Student: Which surface of the target does this minibinder cover?

Tutor: It covers a mostly helical face of a DUF6455 domain-containing protein from Rhodobacterales, where hydrophobic side chains lie among charged ones. All structures and binding effects here are computed, and none has been tested experimentally.

Student: The target sequence is: MGFFSKLDKHADLMGGMADRVGLDMAEKMVDESVANGYRAAIIRCATCREAGACAQWQAEHATAEHTPAYCRNAGWFEALVTK

The 92-residue starting binder is: HRLRVRKMVRALENFLNVARRVAKKHGSYRRLFRRLERLARELVRAVRAGSPEARSIWRQIKGIMDEFLKVSPDVIEPGIDLIAAVNLALRN

Structure prediction before any mutation:
């Protein structure tokens, strides 16, 4: 899997995780500071080795209060939820 | 929806500008660049129409982006921006 193809897979997982924790990323991205952080969030997600577990967890949870413990974007999502 | 598509179009144009410069330097990439240009137009049309073909077109674009990376790191930053823009444009 090539570099951009791998990044895109993780961007998809990140979007799915945002959905589970109640974030509308299209709405949040109107704020430029959030838009600037989105790049970094994709990169953080791409360093995650739990993509299989993440996908399975998302299939099992339509909604959740918190991400799984391994999510490297947990802090970023928490900050967006409280804003 | 309109904002997401506009951001995607801008990101596509930025990537195409960089890829065009790379193809001028690496002549063997000119055919690949022309294919990328065509797929970019098709992606915009498919996304505006809500067509399920948008994801297949995007998959082909990603493959071409990976090929350009083999000869130029200049595509990294616009490529990350493009991935972000397309992912948001394709979400319901």
């Amino acid at each position: 899997m090539g570099f951009f193809s791998k990044l895109d897979k993780h961007a998809d997982l990140m979007g799915g995780m945002a959905d589970r924790v109640g974030l509308d990323m299209a709405e949040k991205m109107v704020d430029e500071s959030v838009a600037n952080g989105y790049r970094a969030a994709i990169i953080r997600c791409a360093t995650c080795r739990e993509a299989g577990a993440c996908a399975q967890w998302q299939a099992e949870h339509a909604t959740a209060e918190h991400t799984p413990a391994y999510c490297r974007n947990a802090g970023w999502f928490e900050a967006l939820v409280t804003k | 929806h309109r904002l997401r598509v506009r951001k995607m179009v801008r990101a596509l144009e930025n990537f195409l500008n960089v890829a065009r410069r790379v193809a001028k330097k690496h002549g063997s990439y000119r055919r690949l660049f022309r294919r990328l240009e065509r797929l970019a137009r098709e992606l915009v049309r498919a996304v505006r129409a809500g067509s399920p073909e948008a994801r297949s077109i995007w998959r082909q674009i990603k493959g071409i982006m990976d090929e350009f990376l083999k000869v130029s790191p200049d595509v990294i930053e616009p490529g990350i921006d493009l991935i972000a823009a397309v992912n948001l444009a394709l979400r319901n």

The first step puts glutamate in place of Asp66 and arginine in place of Ala85. What happens?

Tutor: It ranks higher and becomes the working design. On binder helix 3, Glu66 keeps aspartate's hydrogen bonds to the backbone of target Phe3, Phe4 and Ser5, and adds packing against Phe3. On helix 4, Arg85 grazes target Met29, Glu32 and Ala35, where alanine has no steady contact. Either substitution could be responsible.

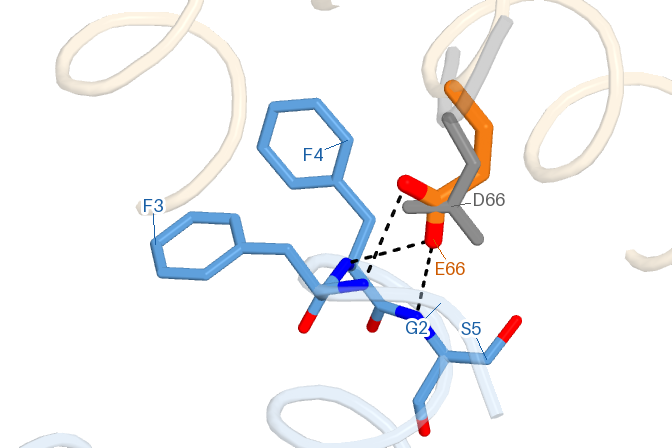
Glutamate in place of Asp66 beside target Gly2 to Ser5, with the old side chain gray, the new one orange and target residues blue. The close-ups each come from a single predicted structure, whose polar contacts are dashed; the text follows the consensus of the predictions, so the two can differ.

Student: What about phenylalanine in place of Leu69 and asparagine in place of Ile83?

Tutor: That ranks far lower. Both original residues lie against target Phe4, and neither replacement does, which suggests a cost to uncovering that ring.

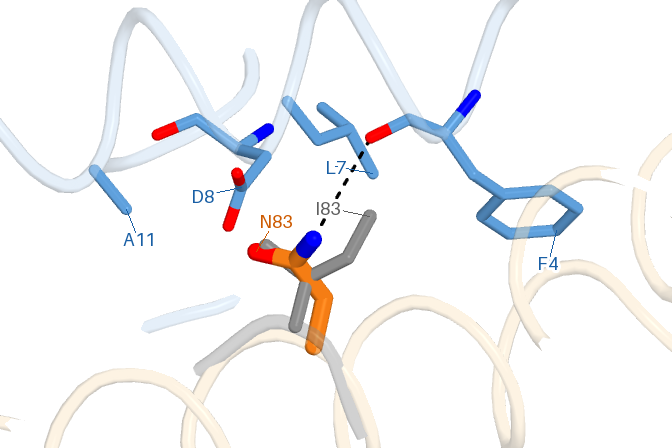
Asparagine in place of Ile83, near target Phe4, Leu7 and Asp8.

Student: And valine in place of Met65, with glutamine in place of Glu66?

Tutor: The pair is expected to reduce affinity. Val65 still meets target Phe4, but neutral Gln66 loses packing against Phe3 and Phe4 and the bond to Ser5's backbone.

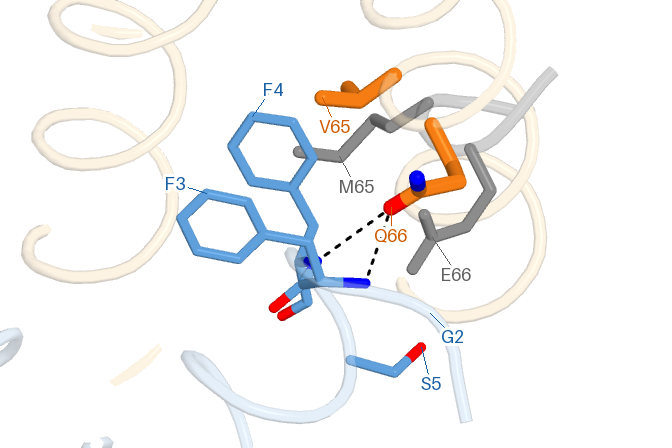
Glutamine in place of Glu66 and valine in place of Met65, near target Gly2 to Ser5.

Student: Suppose we have glutamate in place of Arg4 and tyrosine in place of Glu66?

Tutor: The rank is about the same, so the working design stays. On helix 1, Glu4 still touches target Ala26. Tyr66 loses the backbone hydrogen bonds, so the contacts don't explain this tolerance.

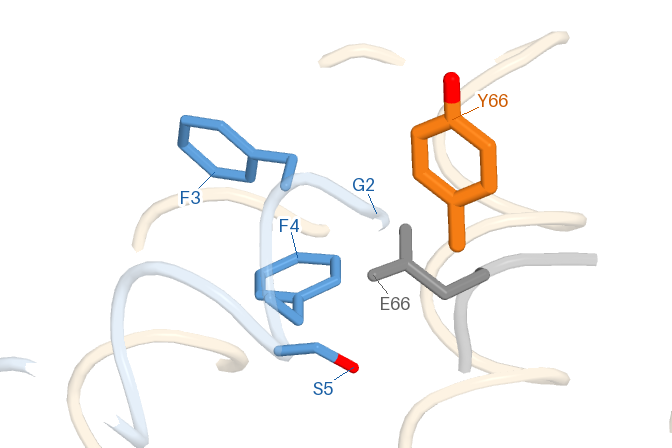
Tyrosine in place of Glu66, near target Gly2 to Ser5.

Student: How about tyrosine in place of Lys7 and isoleucine in place of Asn87?

Tutor: This variant is predicted to bind more weakly. Tyr7 trades a salt bridge with target Glu32 for a glancing touch on Val30. Ile87 cannot make asparagine's hydrogen bond to target Asp8 and rests against Ala11 and Asp12. Either polar loss may matter.

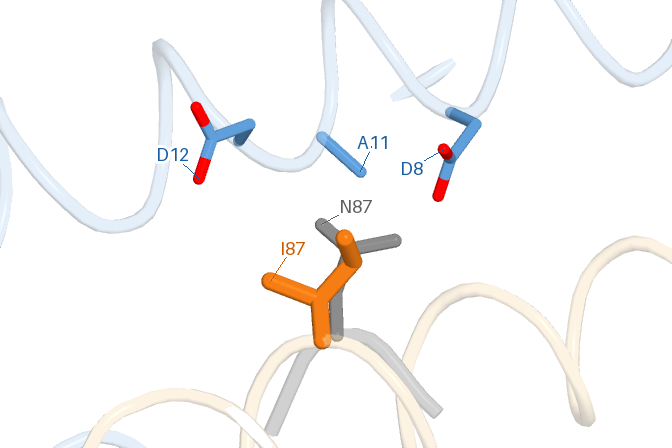
Isoleucine in place of Asn87, near target Asp8, Ala11 and Asp12.

Student: What follows from valine in place of Ile80 and glutamine in place of Arg85?

Tutor: The result is inferior by the score. Ile80 nestles against target Leu7 and Arg39, whereas the shorter valine only skims the surface. Gln85 loses arginine's light contacts, so reach may matter at both sites.

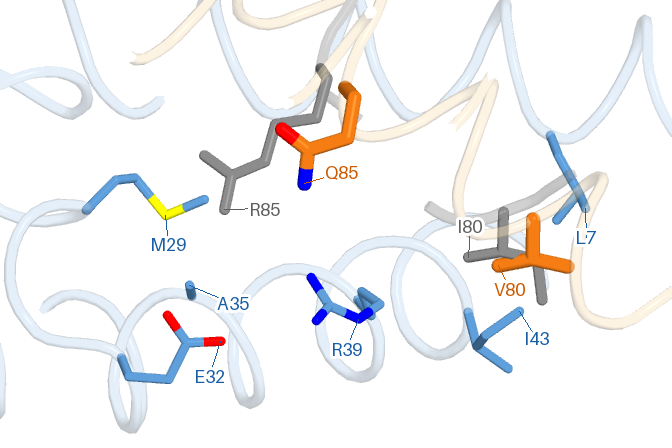
Valine in place of Ile80 and glutamine in place of Arg85, near target Leu7, Met29, Glu32 and Arg39.

Student: And arginine in place of Lys62, with tryptophan in place of Ile83?

Tutor: It ranks much lower. Arg62 keeps the salt bridge to target Asp8, and Trp83 reaches Tyr38 and Ile42. However, binder positions 69, 75 and 83 all lose target Phe4, perhaps because the added bulk disturbs their fit.

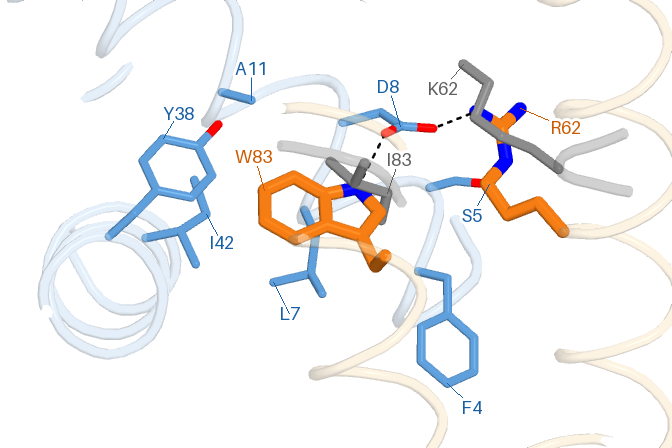
Tryptophan in place of Ile83 and arginine in place of Lys62, near target Phe4, Asp8 and Tyr38.

Student: What of isoleucine in place of Val75 and asparagine in place of Asp81?

Tutor: Predicted affinity hardly moves, and neither is kept. Ile75 still covers target Phe4, while Asn81 replaces the salt bridge to target Arg39 with a hydrogen bond, which apparently suffices.

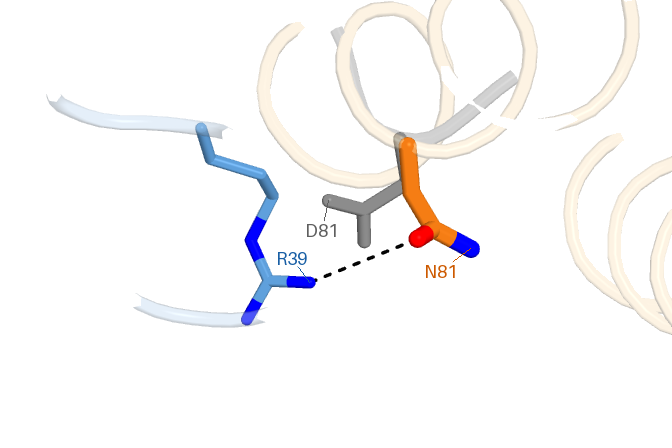
Asparagine in place of Asp81, near target Arg39.

Student: Then alanine in place of Val44 and lysine in place of Arg85?

Tutor: This step ranks lower. Position 44, on helix 2, has no steady target contact either way. Lys85 keeps the charge but loses arginine's contacts, and binder Lys7 loses its bridge to target Glu32. Charge alone may be insufficient, though Ala44 could also affect the fold.

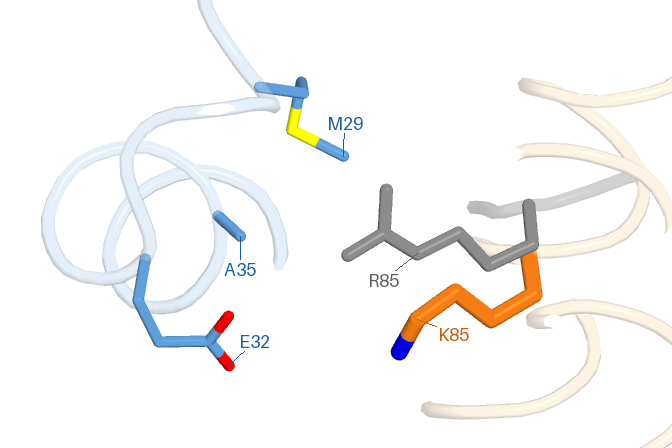
Lysine in place of Arg85, near target Met29, Glu32 and Ala35.

Student: How do leucine in place of Met65 and glutamate in place of Ile83 fare?

Tutor: They are expected to reduce affinity sharply. Leu65 stays on target Phe4, but Glu83 leaves it and brings a negative charge close to target Asp8, probably causing repulsion.

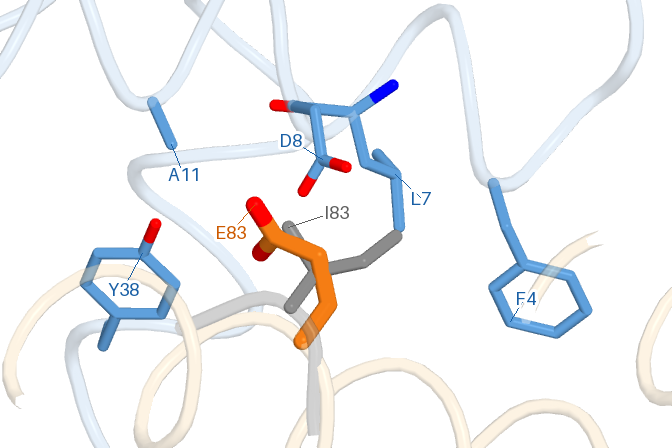
Glutamate in place of Ile83, near target Phe4, Leu7 and Asp8.

Student: And serine in place of Ile80, with aspartate in place of Leu88?

Tutor: That is far inferior by the score. The binder cannot be placed reliably, so its new contacts are unknown. Small polar groups are plausibly poor replacements for Ile80 against target Leu7 and for Leu88 against target Met25 and Met29.

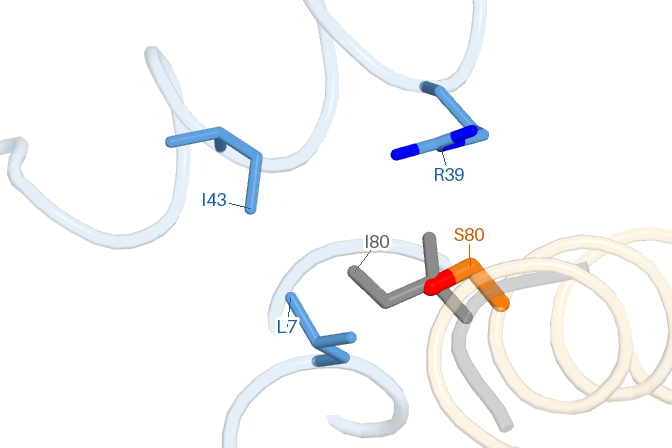
Serine in place of Ile80, with target Leu7, Arg39 and Ile43.

Student: What about histidine in place of Ile83 and glycine in place of Arg91?

Tutor: It ranks about level and is not carried forward. His83 leaves target Phe4 but keeps Leu7 and hydrogen-bonds to Asp8, which may compensate. In the binder's terminal loop, Gly91 gives up salt bridges to target Asp12 and Asp19, with no evident net cost.

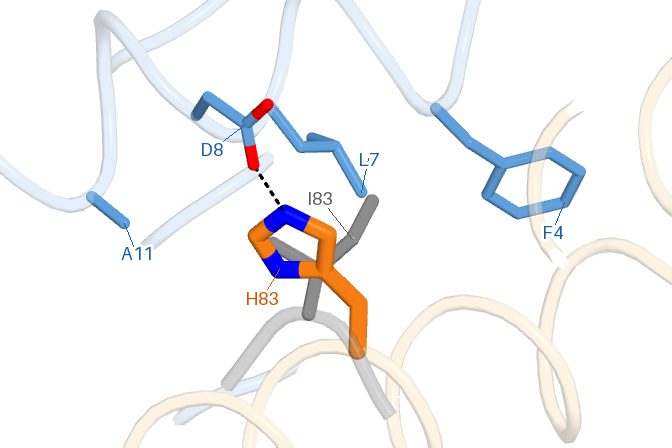
Histidine in place of Ile83, near target Phe4, Leu7 and Asp8.

Student: And glutamine in place of Arg4, with phenylalanine in place of Leu88?

Tutor: Expected affinity is essentially unchanged, and the working design stands. Gln4 adds a hydrogen bond to target Ala26's backbone. Phe88 keeps both target methionines and adds Ala26 and Tyr38, so this patch seems to accept a larger hydrophobic group.

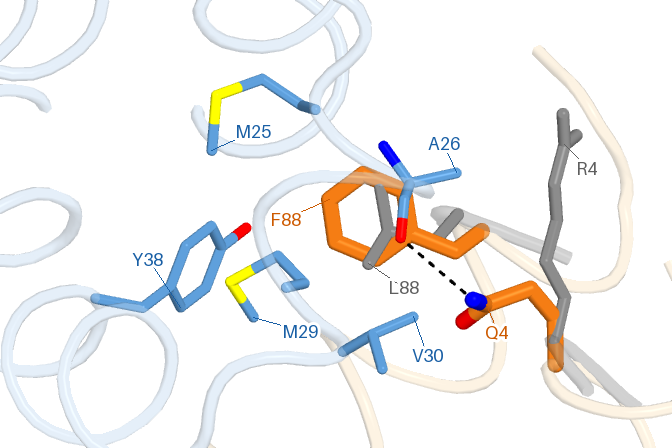
Phenylalanine in place of Leu88 and glutamine in place of Arg4, near target Met25, Ala26, Met29 and Tyr38.

Student: What comes of leucine in place of Lys62 and leucine in place of Ala84?

Tutor: This variant is predicted to bind more tightly and becomes the working design. Leu62 gives up the salt bridge to target Asp8 but gains Phe4. Leu84 keeps alanine's contact with target Tyr38 and extends to Met29. Broader hydrophobic packing is a likely reason, though the contributions cannot be separated.

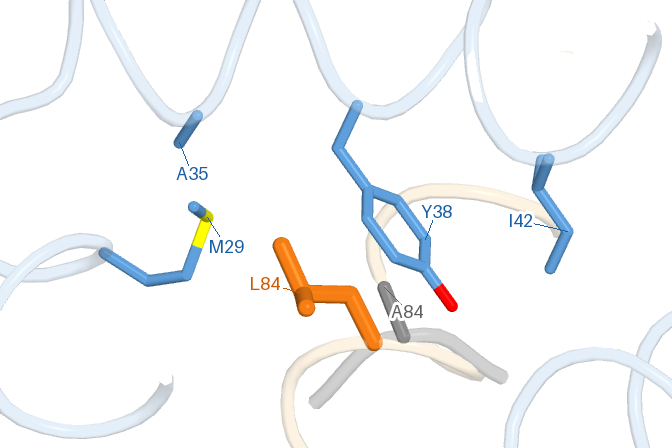
Leucine in place of Ala84, near target Met29, Ala35, Tyr38 and Ile42.

Student: From there, valine in place of Ile83 and histidine in place of Leu84?

Tutor: The design ranks far lower. The shorter Val83 misses target Phe4. His84 keeps leucine's partners but is more polar, and neighboring Arg85 loses target Met29. Either change may contribute.

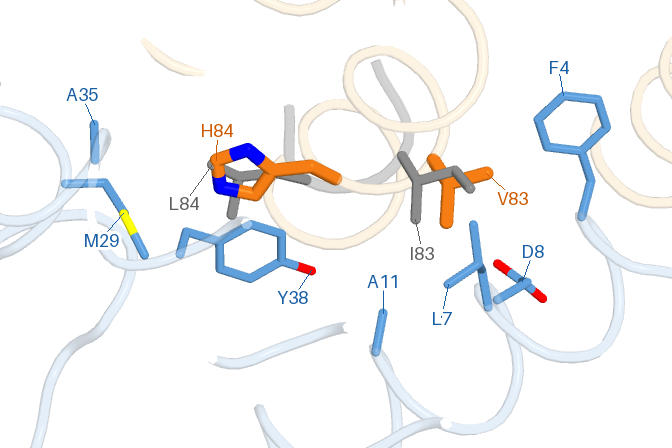
Valine in place of Ile83 and histidine in place of Leu84, near target Phe4, Leu7, Met29 and Tyr38.

Student: How about glutamine in place of both Gly79 and Leu88?

Tutor: Much weaker binding is predicted. Gln79 presses on target Phe4, which glycine only brushes, while binder Val75 loses that ring. Gln88 bonds to target Ala26's backbone but sets a polar amide against Met25 and Met29, probably a poor match.

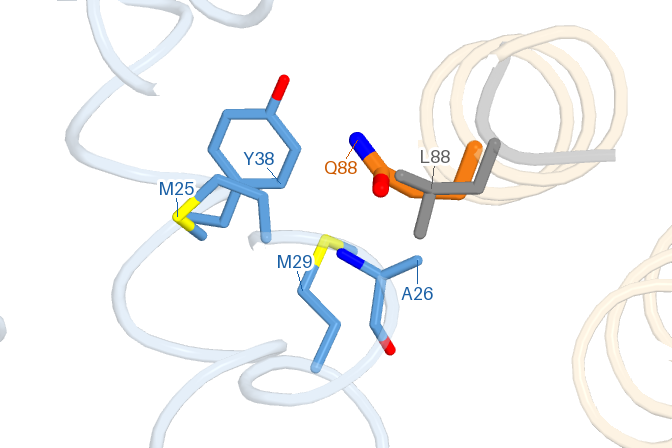
Glutamine in place of Leu88, near target Met25, Ala26 and Met29.

Student: And glutamate in place of Arg30, with aspartate in place of Glu66?

Tutor: It is comparable by the score, and neither is retained. Position 30, on helix 2, makes no steady target contact. Asp66 loses packing against target Phe3 but keeps the hydrogen bonds, so either acid seems to serve.

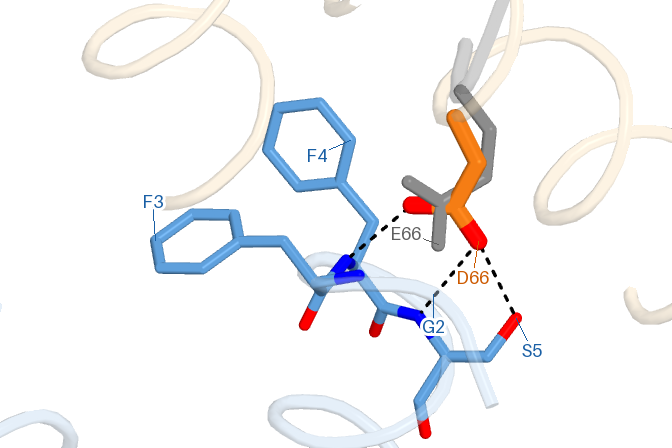
Aspartate in place of Glu66, near target Gly2 to Ser5.

Student: What about glutamate in place of Arg85 and lysine in place of Arg91?

Tutor: Together they are expected to reduce affinity greatly. Lys91 preserves the contacts with target Gly15 and Asp19. In the working design, Arg85 bonds to target Met29's backbone and forms a salt bridge with Glu32. Glu85 loses both, making the charge reversal the likelier cause.

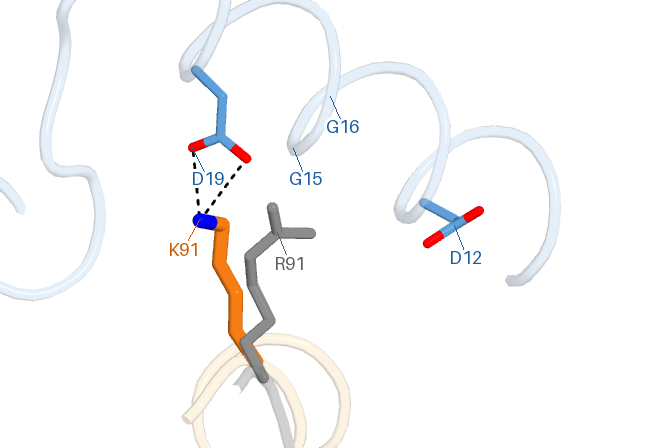
Lysine in place of Arg91, near target Asp12, Gly15 and Asp19.

Student: And tryptophan in place of Arg4, with arginine in place of Ile83?

Tutor: That ranks far lower. Trp4 adds contacts with target Met29 and Val30. Arg83 forms salt bridges with target Asp8 and Asp12 but abandons Phe4 and Leu7, apparently an unfavorable trade.

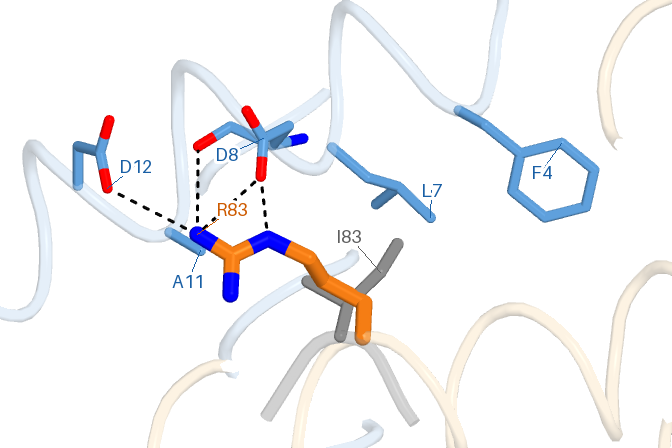
Arginine in place of Ile83, near target Phe4, Leu7, Asp8 and Asp12.

Student: Which design is best overall?

Tutor: The working design carrying Leu62, Glu66, Leu84 and Arg85 ranks far higher than the start, and its interface is predicted with confidence.

Its sequence is: HRLRVRKMVRALENFLNVARRVAKKHGSYRRLFRRLERLARELVRAVRAGSPEARSIWRQILGIMEEFLKVSPDVIEPGIDLILRVNLALRN

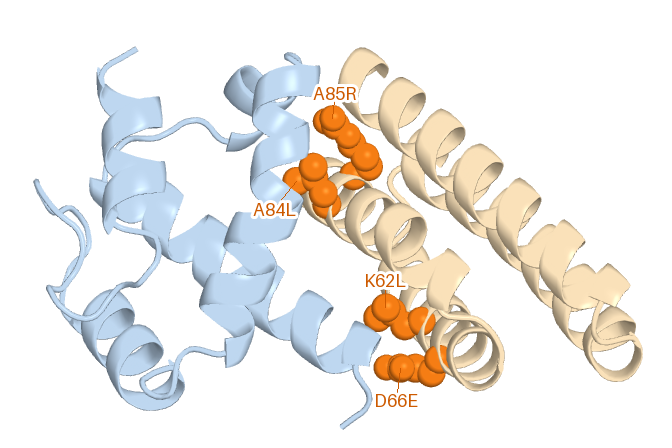
The final complex, with the target pale blue, the binder pale orange and side chains that differ from the start as orange spheres.

Student: So what does this target want from a binder?

Tutor: The predictions favor hydrophobic coverage from helices 3 and 4. Binder Leu62, Met65, Leu69, Val75 and Ile83 surround target Phe4, Ile80 meets target Leu7, and Leu84 and Leu88 cover the target's Met25, Met29 and Tyr38 patch. Around that core, they favor arginine at binder position 85, facing target Glu32. An acid at 66 suits the target's backbone at Phe3 to Ser5, though tyrosine is tolerated, and binder positions 4, 81 and 91 appear forgiving.

The predictions disfavor smaller residues at 80, polar ones at 84 or 88, and an acid at 85. Position 83 looks especially selective, since only the variant with histidine holds level with isoleucine. Because the substitutions come in pairs, each of these preferences remains an inference.